# Nanobody interface with a fungal dUTPase

The target was a fungal deoxyuridine 5'-triphosphate nucleotidohydrolase (dUTPase), the enzyme that hydrolyses dUTP to dUMP. The site spanned several strands and adjoining loops, mixing hydrophobic side chains with charged groups and exposed backbone.

Target sequence: MSAAPESNNTTVSSPPAKRVKTAAAMEPIPLQVKKLSDKGRLPTRGSAFAAGYDIYAAHDTTIPARGKALVDTDISLAVPEGTYGRIAPRSGLASKHFIDTGAGVIDADYRGQVKVLLFNHAENDFEIKEGDRVAQLVLERIYTPEVVEVQELQESVRGAGGFGSTG

Starting nanobody (VHH): QVQLVESGGGLVQAGGSLRLSCVVSGSISNIIAMGWYRQAPGKQRELVAAIISGGRTIYVDSVKGRFTISKDNAKKTVYLQMNSLKPEDTADYFCNLVAMGGDFLDVWGQGTQVTVSS

Predicted structure:
């Protein structure tokens, strides 16, 4: 089983027999971040194995009781091609304060400010302070093959006809 | 320019039903959330129901089981089906849209009045 990806990058090559990897392929594609003001903060990972990057509020923001707010981050991103960015909840906001996150998908070509939509389910206003971590950003690889309509699907071992089909 | 136009409000007796519609005009992509909020006289505007990107819905507890939010992407319309209406549901109802286009957009409609008589 060798579906080694073919890259016609003649400037760098992997071991001669297969050419599966190049020196360029060994380097990760960076998450590029532009600060839109002095209050913008770079996303950070809490550990070397954290799945997400902490996203920081750029300004004090009140999320009204039983309401919503868009929290400014004063950053923009270039999400690497072949991935998308998912804005995910921080566990502490959800579990301790009843703050729900409007999950946003940041496509690889989005260059506007990243904002975090938060809903406050509680009876009291919730205060976000400048510099608070308000969400996490998770970069997820995606596969987007062509969609093809078929009239029939090939039967699988456990498909619709699995029972009794042999009998 | 993105605009939201609500309709379907009115006077209804307790126990009755209404369906609110919110039509989105203008070109919009990357919608994060659409929802309905309400504001009774002298009260703060509060969330009623929302649809988040990916289809997940949010409801305030007081309307769960009675109200249903839905959308029709082809008509660029979001609906709020309100059943078993109570006088406490009397309010101005506002449609809201949050999107991530060239800039973030947080757009509100002008509102539609719902009055529930006992």
């Amino acid at each position: 089983m060798s579906a080694a990806p073919e890259s016609n990058n003649t400037t760098v090559s992997s071991p001669p027999a297969k050419r599966v990897k190049t020196a360029a392929a060994m380097e990760p594609i960076p998450l590029q971040v532009k600060k839109l003001s002095d209050k913008g903060r770079l996303p950070t990972r809490g550990s070397a194995f954290a799945a997400g990057y902490d996203i920081y509020a750029a300004h004090d923001t009140t999320i009204p009781a039983r309401g919503k707010a868009l929290v400014d981050t004063d950053i923009s991103l270039a999400v690497p091609e072949g991935t998308y960015g998912r804005i995910a909840p921080r566990s502490g906001l959800a579990s301790k304060h009843f703050i729900d996150t409007g999950a946003g998908v940041i496509d690889a070509d989005y260059r506007g400010q990243v904002k975090v939509l938060l809903f406050n389910h509680a009876e009291n206003d919730f205060e976000i302070k400048e510099g608070d971590r308000v969400a996490q950003l998770v970069l997820e690889r995606i596969y987007t093959p062509e969609v093809v309509e078929v009239q029939e699907l090939q039967e699988s071992v456990r498909g619709a006809g699995g029972f009794g089909s042999t009998g | 320019q993105v605009q939201l136009v609500e309709s379907g409000g009115g006077l209804v007796q307790a126990g009755g039903s209404l369906r609110l519609s919110c039509v989105v005009s203008g070109s919009i992509s990357n919608i994060i959330a659409m929802g309905w909020y309400r504001q009774a006289p002298g009260k703060q505007r509060e969330l009623v129901a929302a649809i988040i990107s990916g289809g997940r819905t949010i409801y305030v507890d007081s309307v769960k089981g009675r109200f249903t939010i839905s959308k029709d992407n082809a008509k660029k319309t979001v609906y709020l089906q309100m059943n078993s209406l109570k006088p406490e549901d009397t309010a101005d109802y506002f449609c809201n849209l949050v999107a991530m286009g060239g800039d973030f957009l947080d757009v509100w409609g002008q509102g539609t009045q719902v009055t529930v008589s006992s």

All structures and outcomes came from computation, and none was measured experimentally. Numbering is sequential along each chain and follows no antibody scheme. Each variant was built on the best design so far, called the reference, and compared with it.

## CDR2 and the loops around it

Bearing the I58L swap, the binder was predicted to bind more strongly than the starting design. In CDR2, Ile58 had rested on target Phe119, whereas Leu58 also reached target Asp100 and His121. Moving the branch point outward probably suited this patch, although binder Arg56 lost a hydrogen bond to the target's Thr101 backbone. The swap was kept.

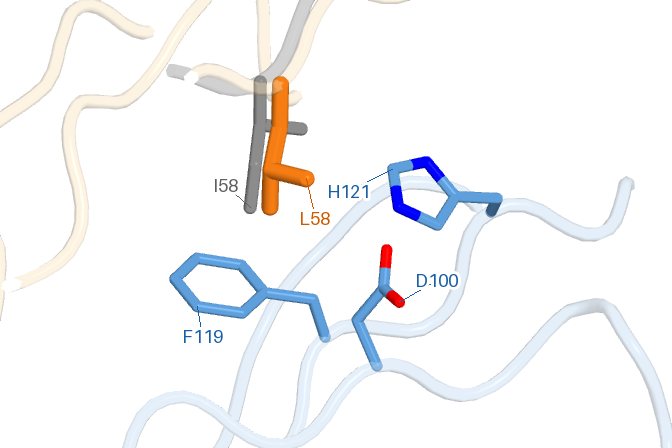
I58L beside target Asp100, Phe119 and His121, with the old side chain gray, the new one orange and target residues blue. Each close-up shows one of several predicted models, with close polar atoms joined by dashes; the text follows the consensus of the predictions, so the two can differ.

After I32L+R56W+M100D, predicted affinity fell far below the reference's, and no reliable pose emerged. In the reference, binder Ile32 lay against target Gly102 and Gly104, Arg56 paired with target Asp100, and Met100 covered target Ile106 and Tyr110. Removing a salt bridge or placing a charge on a hydrophobic patch could each have hurt, but the effects could not be separated. None was retained.

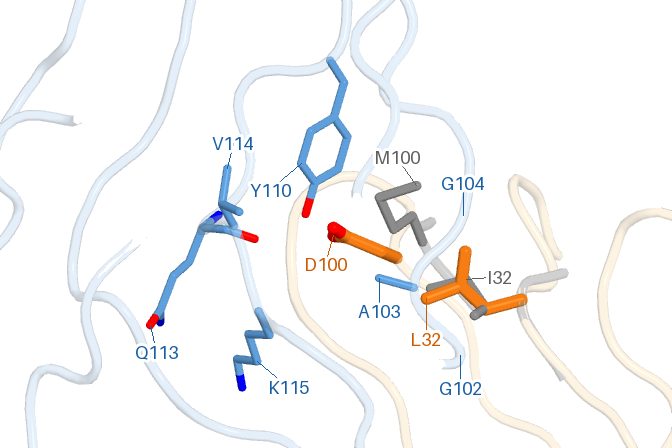
M100D and I32L laid onto the earlier pose, near target Gly102, Gly104, Tyr110 and Lys115.

Against the reference, M100Y likely won on predicted binding. In CDR3, Tyr100 kept methionine's contacts with target Ile106 and Tyr110, added Ile87 and Gly104, and hydrogen-bonded to the target's Lys115 backbone. A ring with a polar tip seemed to suit this mixed surface. Elsewhere, binder Asn96 gained a hydrogen bond to target Lys68, while binder Val98 left target Leu70. This variant became the reference.

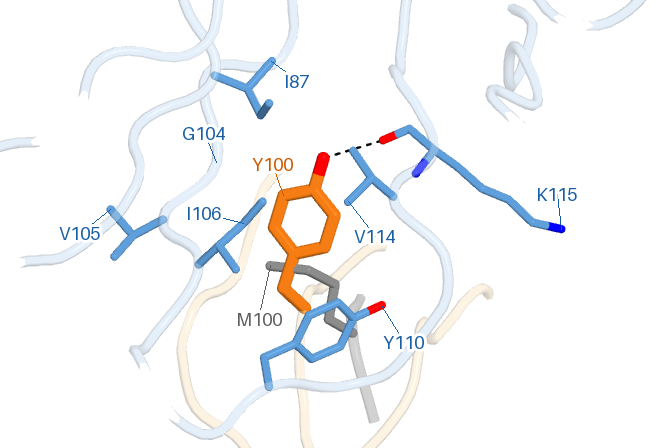
M100Y among target Ile87, Gly104, Ile106, Tyr110 and Lys115.

With N30R+I52L+A99G, the binder was expected to bind more tightly. In CDR1, Asn30 had hydrogen-bonded to target Asp107 and the Val105 backbone; Arg30 instead formed a salt bridge with Asp107 and leaned on Val105. Leu52 kept isoleucine's contacts with target Gly102 and Phe119, and position 99 made no lasting contact in either form. Binder Tyr100 also gained packing and a hydrogen bond at target Val105. The charge pair was a plausible contributor, but no swap was isolated, and all three were carried forward.

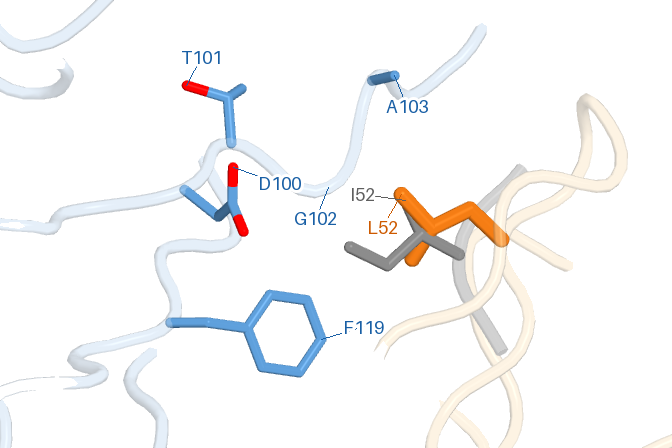
I52L beside target Thr101, Gly102, Ala103 and Phe119.

## The Tyr110 and Phe119 patches of the target

F104L brought a large loss in computed affinity and was dropped. Phe104 in CDR3 had touched target Leu70, Ile106, Tyr110, Val114 and Lys115, with a backbone hydrogen bond to Tyr110. Leucine retained only Leu70 and Lys115, and binder Tyr100 lost its hold on target Ile106 and Asp107. The phenyl ring may have both filled this patch and steadied Tyr100.

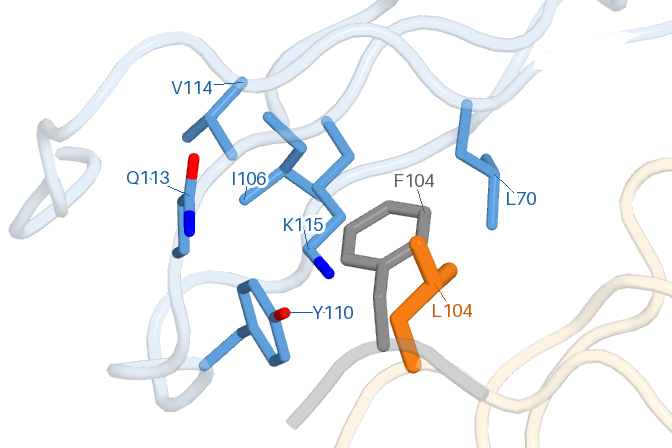
F104L among target Leu70, Ile106, Tyr110, Val114 and Lys115.

Against the reference, L52F likely lost heavily on modelled binding. Phe52 met the same target residues as leucine, Gly102 and Phe119, yet binder Tyr100 lost its packing against target Ile106 and its hydrogen bonds to Asp107. Extra bulk in CDR2 perhaps disturbed the seating of CDR3. Leu52 stayed.

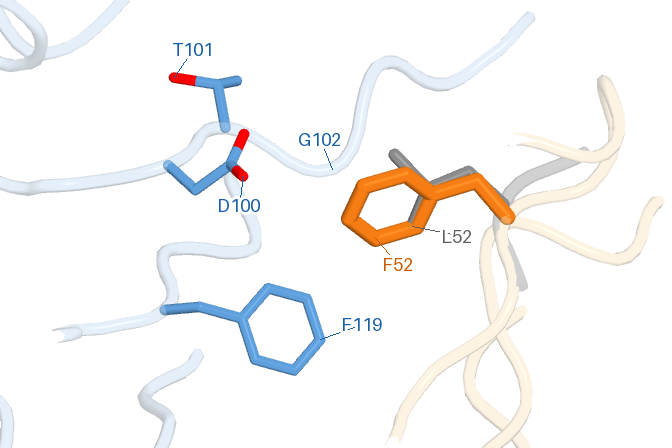
L52F next to target Asp100, Thr101, Gly102 and Phe119.

Carrying Y100R+D103E+F104I, the binder was predicted to bind far less strongly. Arg100 still reached target Tyr110 and the Val105 backbone but gave up Ile106 and Asp107. Asp103 had hydrogen-bonded to target Tyr110 and the Gln113 backbone, whereas Glu103 only grazed Tyr110 and Gly112. Ile104 held just target Leu70 and Lys115. Removing both rings was a plausible cause, though the swaps were confounded, and the reference stood.

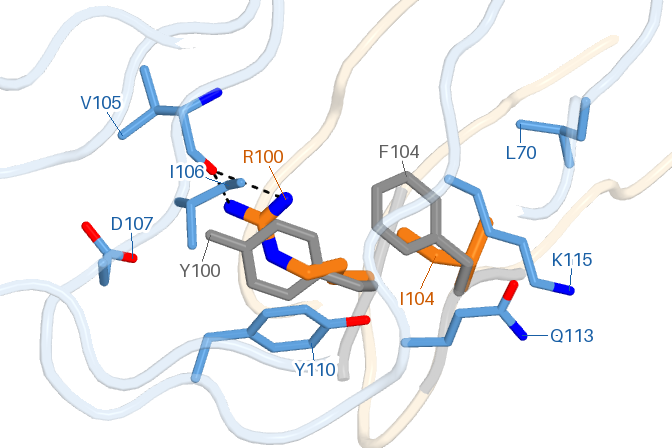
F104I and Y100R near target Leu70, Ile106, Asp107, Tyr110 and Lys115.

After S53G+D103E+F104D, computed affinity dropped steeply. Ser53 had only brushed target Ala103, but Asp103 and Phe104 had been well engaged, and none of the replacements made steady contact. The pose shifted, and binder Tyr100 lost its hydrogen bonds to target Val105 and Asp107. A carboxylate was probably a poor substitute for a ring on a largely nonpolar patch. The set was discarded.

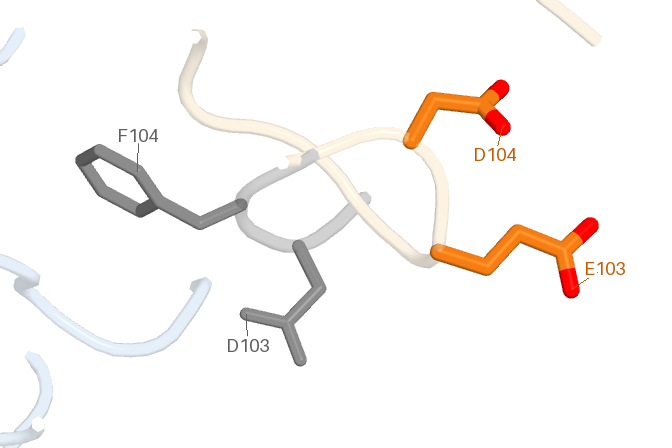
F104D and D103E, with the old binder laid onto the new pose and no target residue close enough to draw.

A50V likely tied with the reference on predicted binding. Both side chains at this CDR2 position rested on target Phe119, so valine's extra methyl groups appeared to fit without finding another partner. Ala50 was retained.

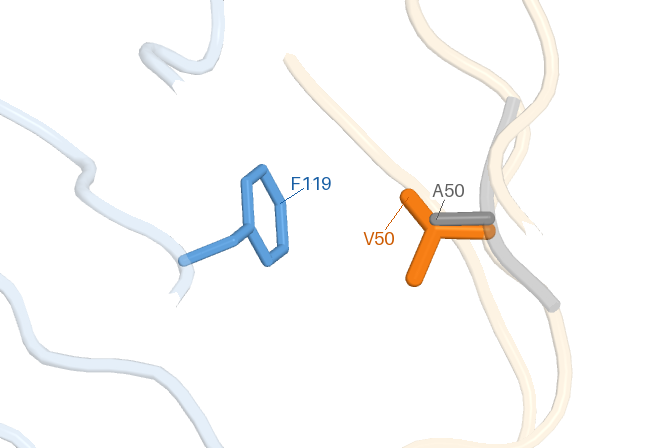
A50V against target Phe119.

Bearing F104Y, the binder was expected to bind much more weakly. Tyr104 kept most of phenylalanine's packing and hydrogen-bonded to the target's Lys115 backbone, but lost target Ile106 and the backbone bond to Tyr110. Binder Tyr100 again let go of target Ile106 and Asp107. Accommodating the hydroxyl may have displaced both rings, and Phe104 stayed.

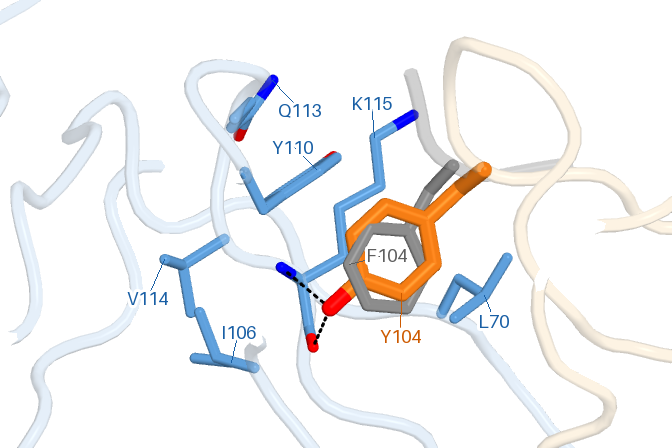
F104Y among target Leu70, Ile106, Tyr110, Val114 and Lys115.

## The CDRs along the target's Asp100 to Gln113 stretch

I32A+L58I+G102S gave a large fall in predicted affinity and was not kept. Ile32 had sat against target Gly104, which alanine scarcely reached. Ile58 touched target Asp100 as well as leucine's partners Phe119 and His121, and position 102 remained at the fringe of target Tyr110 and Gly112. Binder Tyr100 lost target Val105 and its bond to the Asp107 backbone. Both trimming Ile32 and reversing the earlier I58L gain could have contributed.

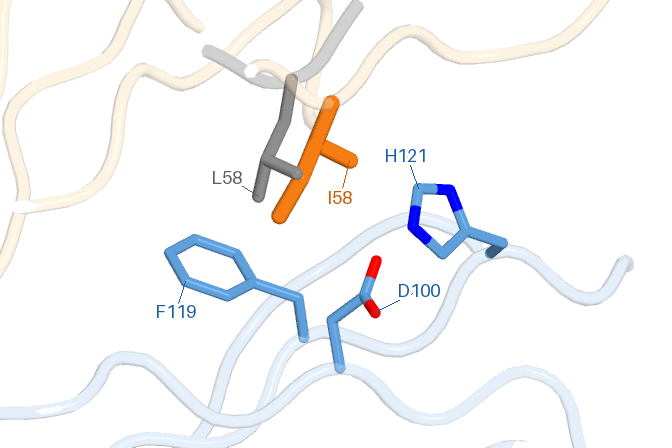
L58I beside target Asp100, Phe119 and His121.

Against the reference, R30M likely lost by a wide margin on computed binding. Arg30 had lain on target Val105 and paired with Asp107, while the methionine variant could not be placed reliably. Methionine is also long and flexible but uncharged, which suggested that the salt bridge mattered. Arg30 remained.

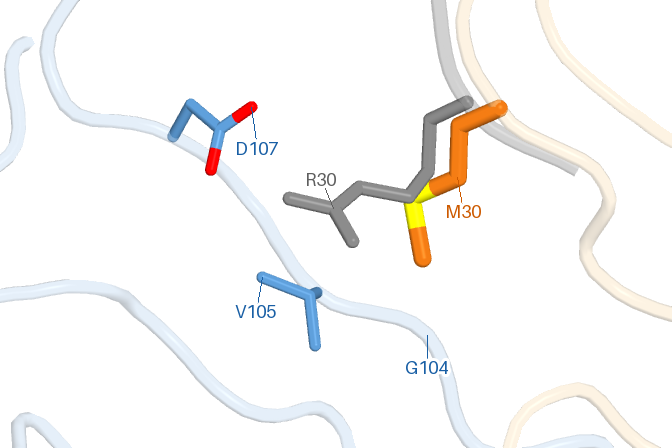
R30M near target Gly104, Val105 and Asp107.

With F104S, the binder was modelled as binding far more weakly. Serine kept no steady contact with the target patch between Leu70 and Tyr110, presumably being too short and polar to replace the ring. Binder Tyr100 also lost target Val105, and binder Ile32 moved from target Gly104 to Leu117. The reference was unchanged.

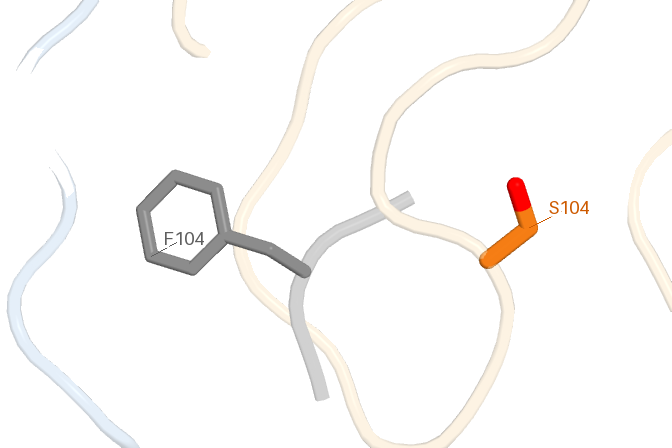
F104S, with the old binder laid onto the new pose and no target residue near enough to show.

After D103E alone, the binder showed a predicted gain in affinity and became the reference. Glu103 kept aspartate's hydrogen bond to the target's Gln113 backbone and lost the one to Tyr110, so the contacts did not explain the gain. The result did suggest that the earlier sets containing D103E had suffered from their other swaps.

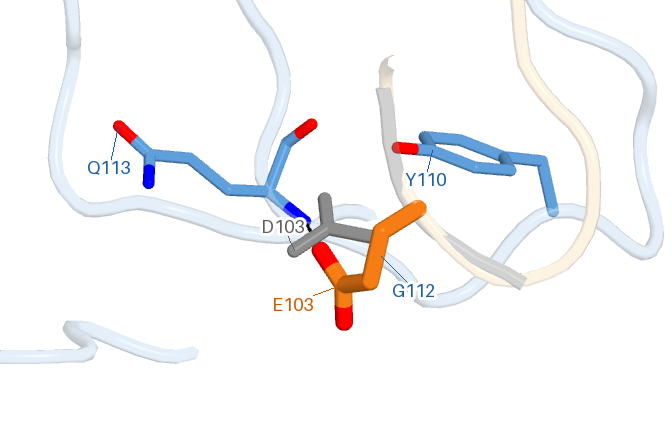
D103E beside target Tyr110, Gly112 and Gln113.

R56I+L58F+Y100F likely fell far behind this reference on predicted binding, and yielded no trustworthy pose. Ile56 could not reproduce arginine's salt bridge with target Asp100, and Phe58 added bulk where leucine had met target Phe119 and His121. Phe100 lacked the hydroxyl of Tyr100, which had hydrogen-bonded to target Val105 and Asp107. Any of these might have mattered, and none was adopted.

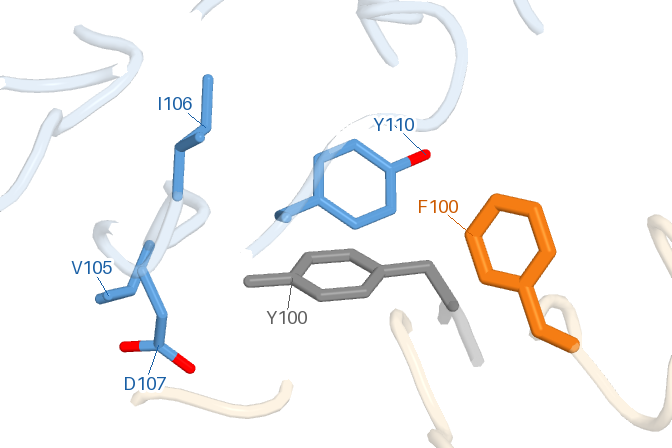
Y100F near target Val105, Ile106, Asp107 and Tyr110.

## The whole interface

The best design combined N30R+I52L+L58 (from I58L) with A99G+M100Y+D103E. It had a confidently modelled interface and was predicted to bind far more strongly than the start.

Final sequence: QVQLVESGGGLVQAGGSLRLSCVVSGSISRIIAMGWYRQAPGKQRELVAAILSGGRTLYVDSVKGRFTISKDNAKKTVYLQMNSLKPEDTADYFCNLVGYGGEFLDVWGQGTQVTVSS

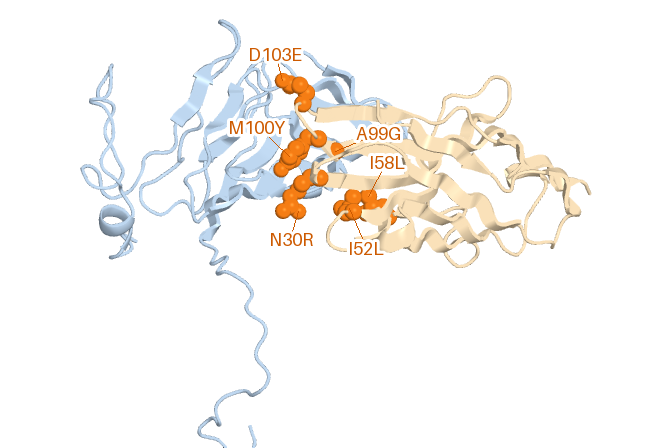
The final complex, with the target pale blue, the binder pale orange and side chains that differ from the start as orange spheres.

The predictions favored two aromatic residues in CDR3: phenylalanine at 104, spanning target Leu70, Ile106, Tyr110 and Val114, and tyrosine at 100, combining packing with hydrogen bonds to target Val105 and Asp107. Glutamate was preferred to aspartate at 103. Around target Phe119, they favored modest aliphatic side chains, with leucine at 52 and 58 and alanine or valine at 50.

Complementary charges surrounded these patches. Binder Arg30 paired with target Asp107, while binder Arg56, Glu46 and Asp106 paired with target Asp100, Arg66 and Lys68, respectively; of these, only Arg30 was swapped alone. The predictions argued against removing that charge, placing phenylalanine at 52, or replacing Phe104, even with tyrosine. Many poorer variants also loosened binder Tyr100 without changing it, so the favored designs were those that left both CDR3 rings seated.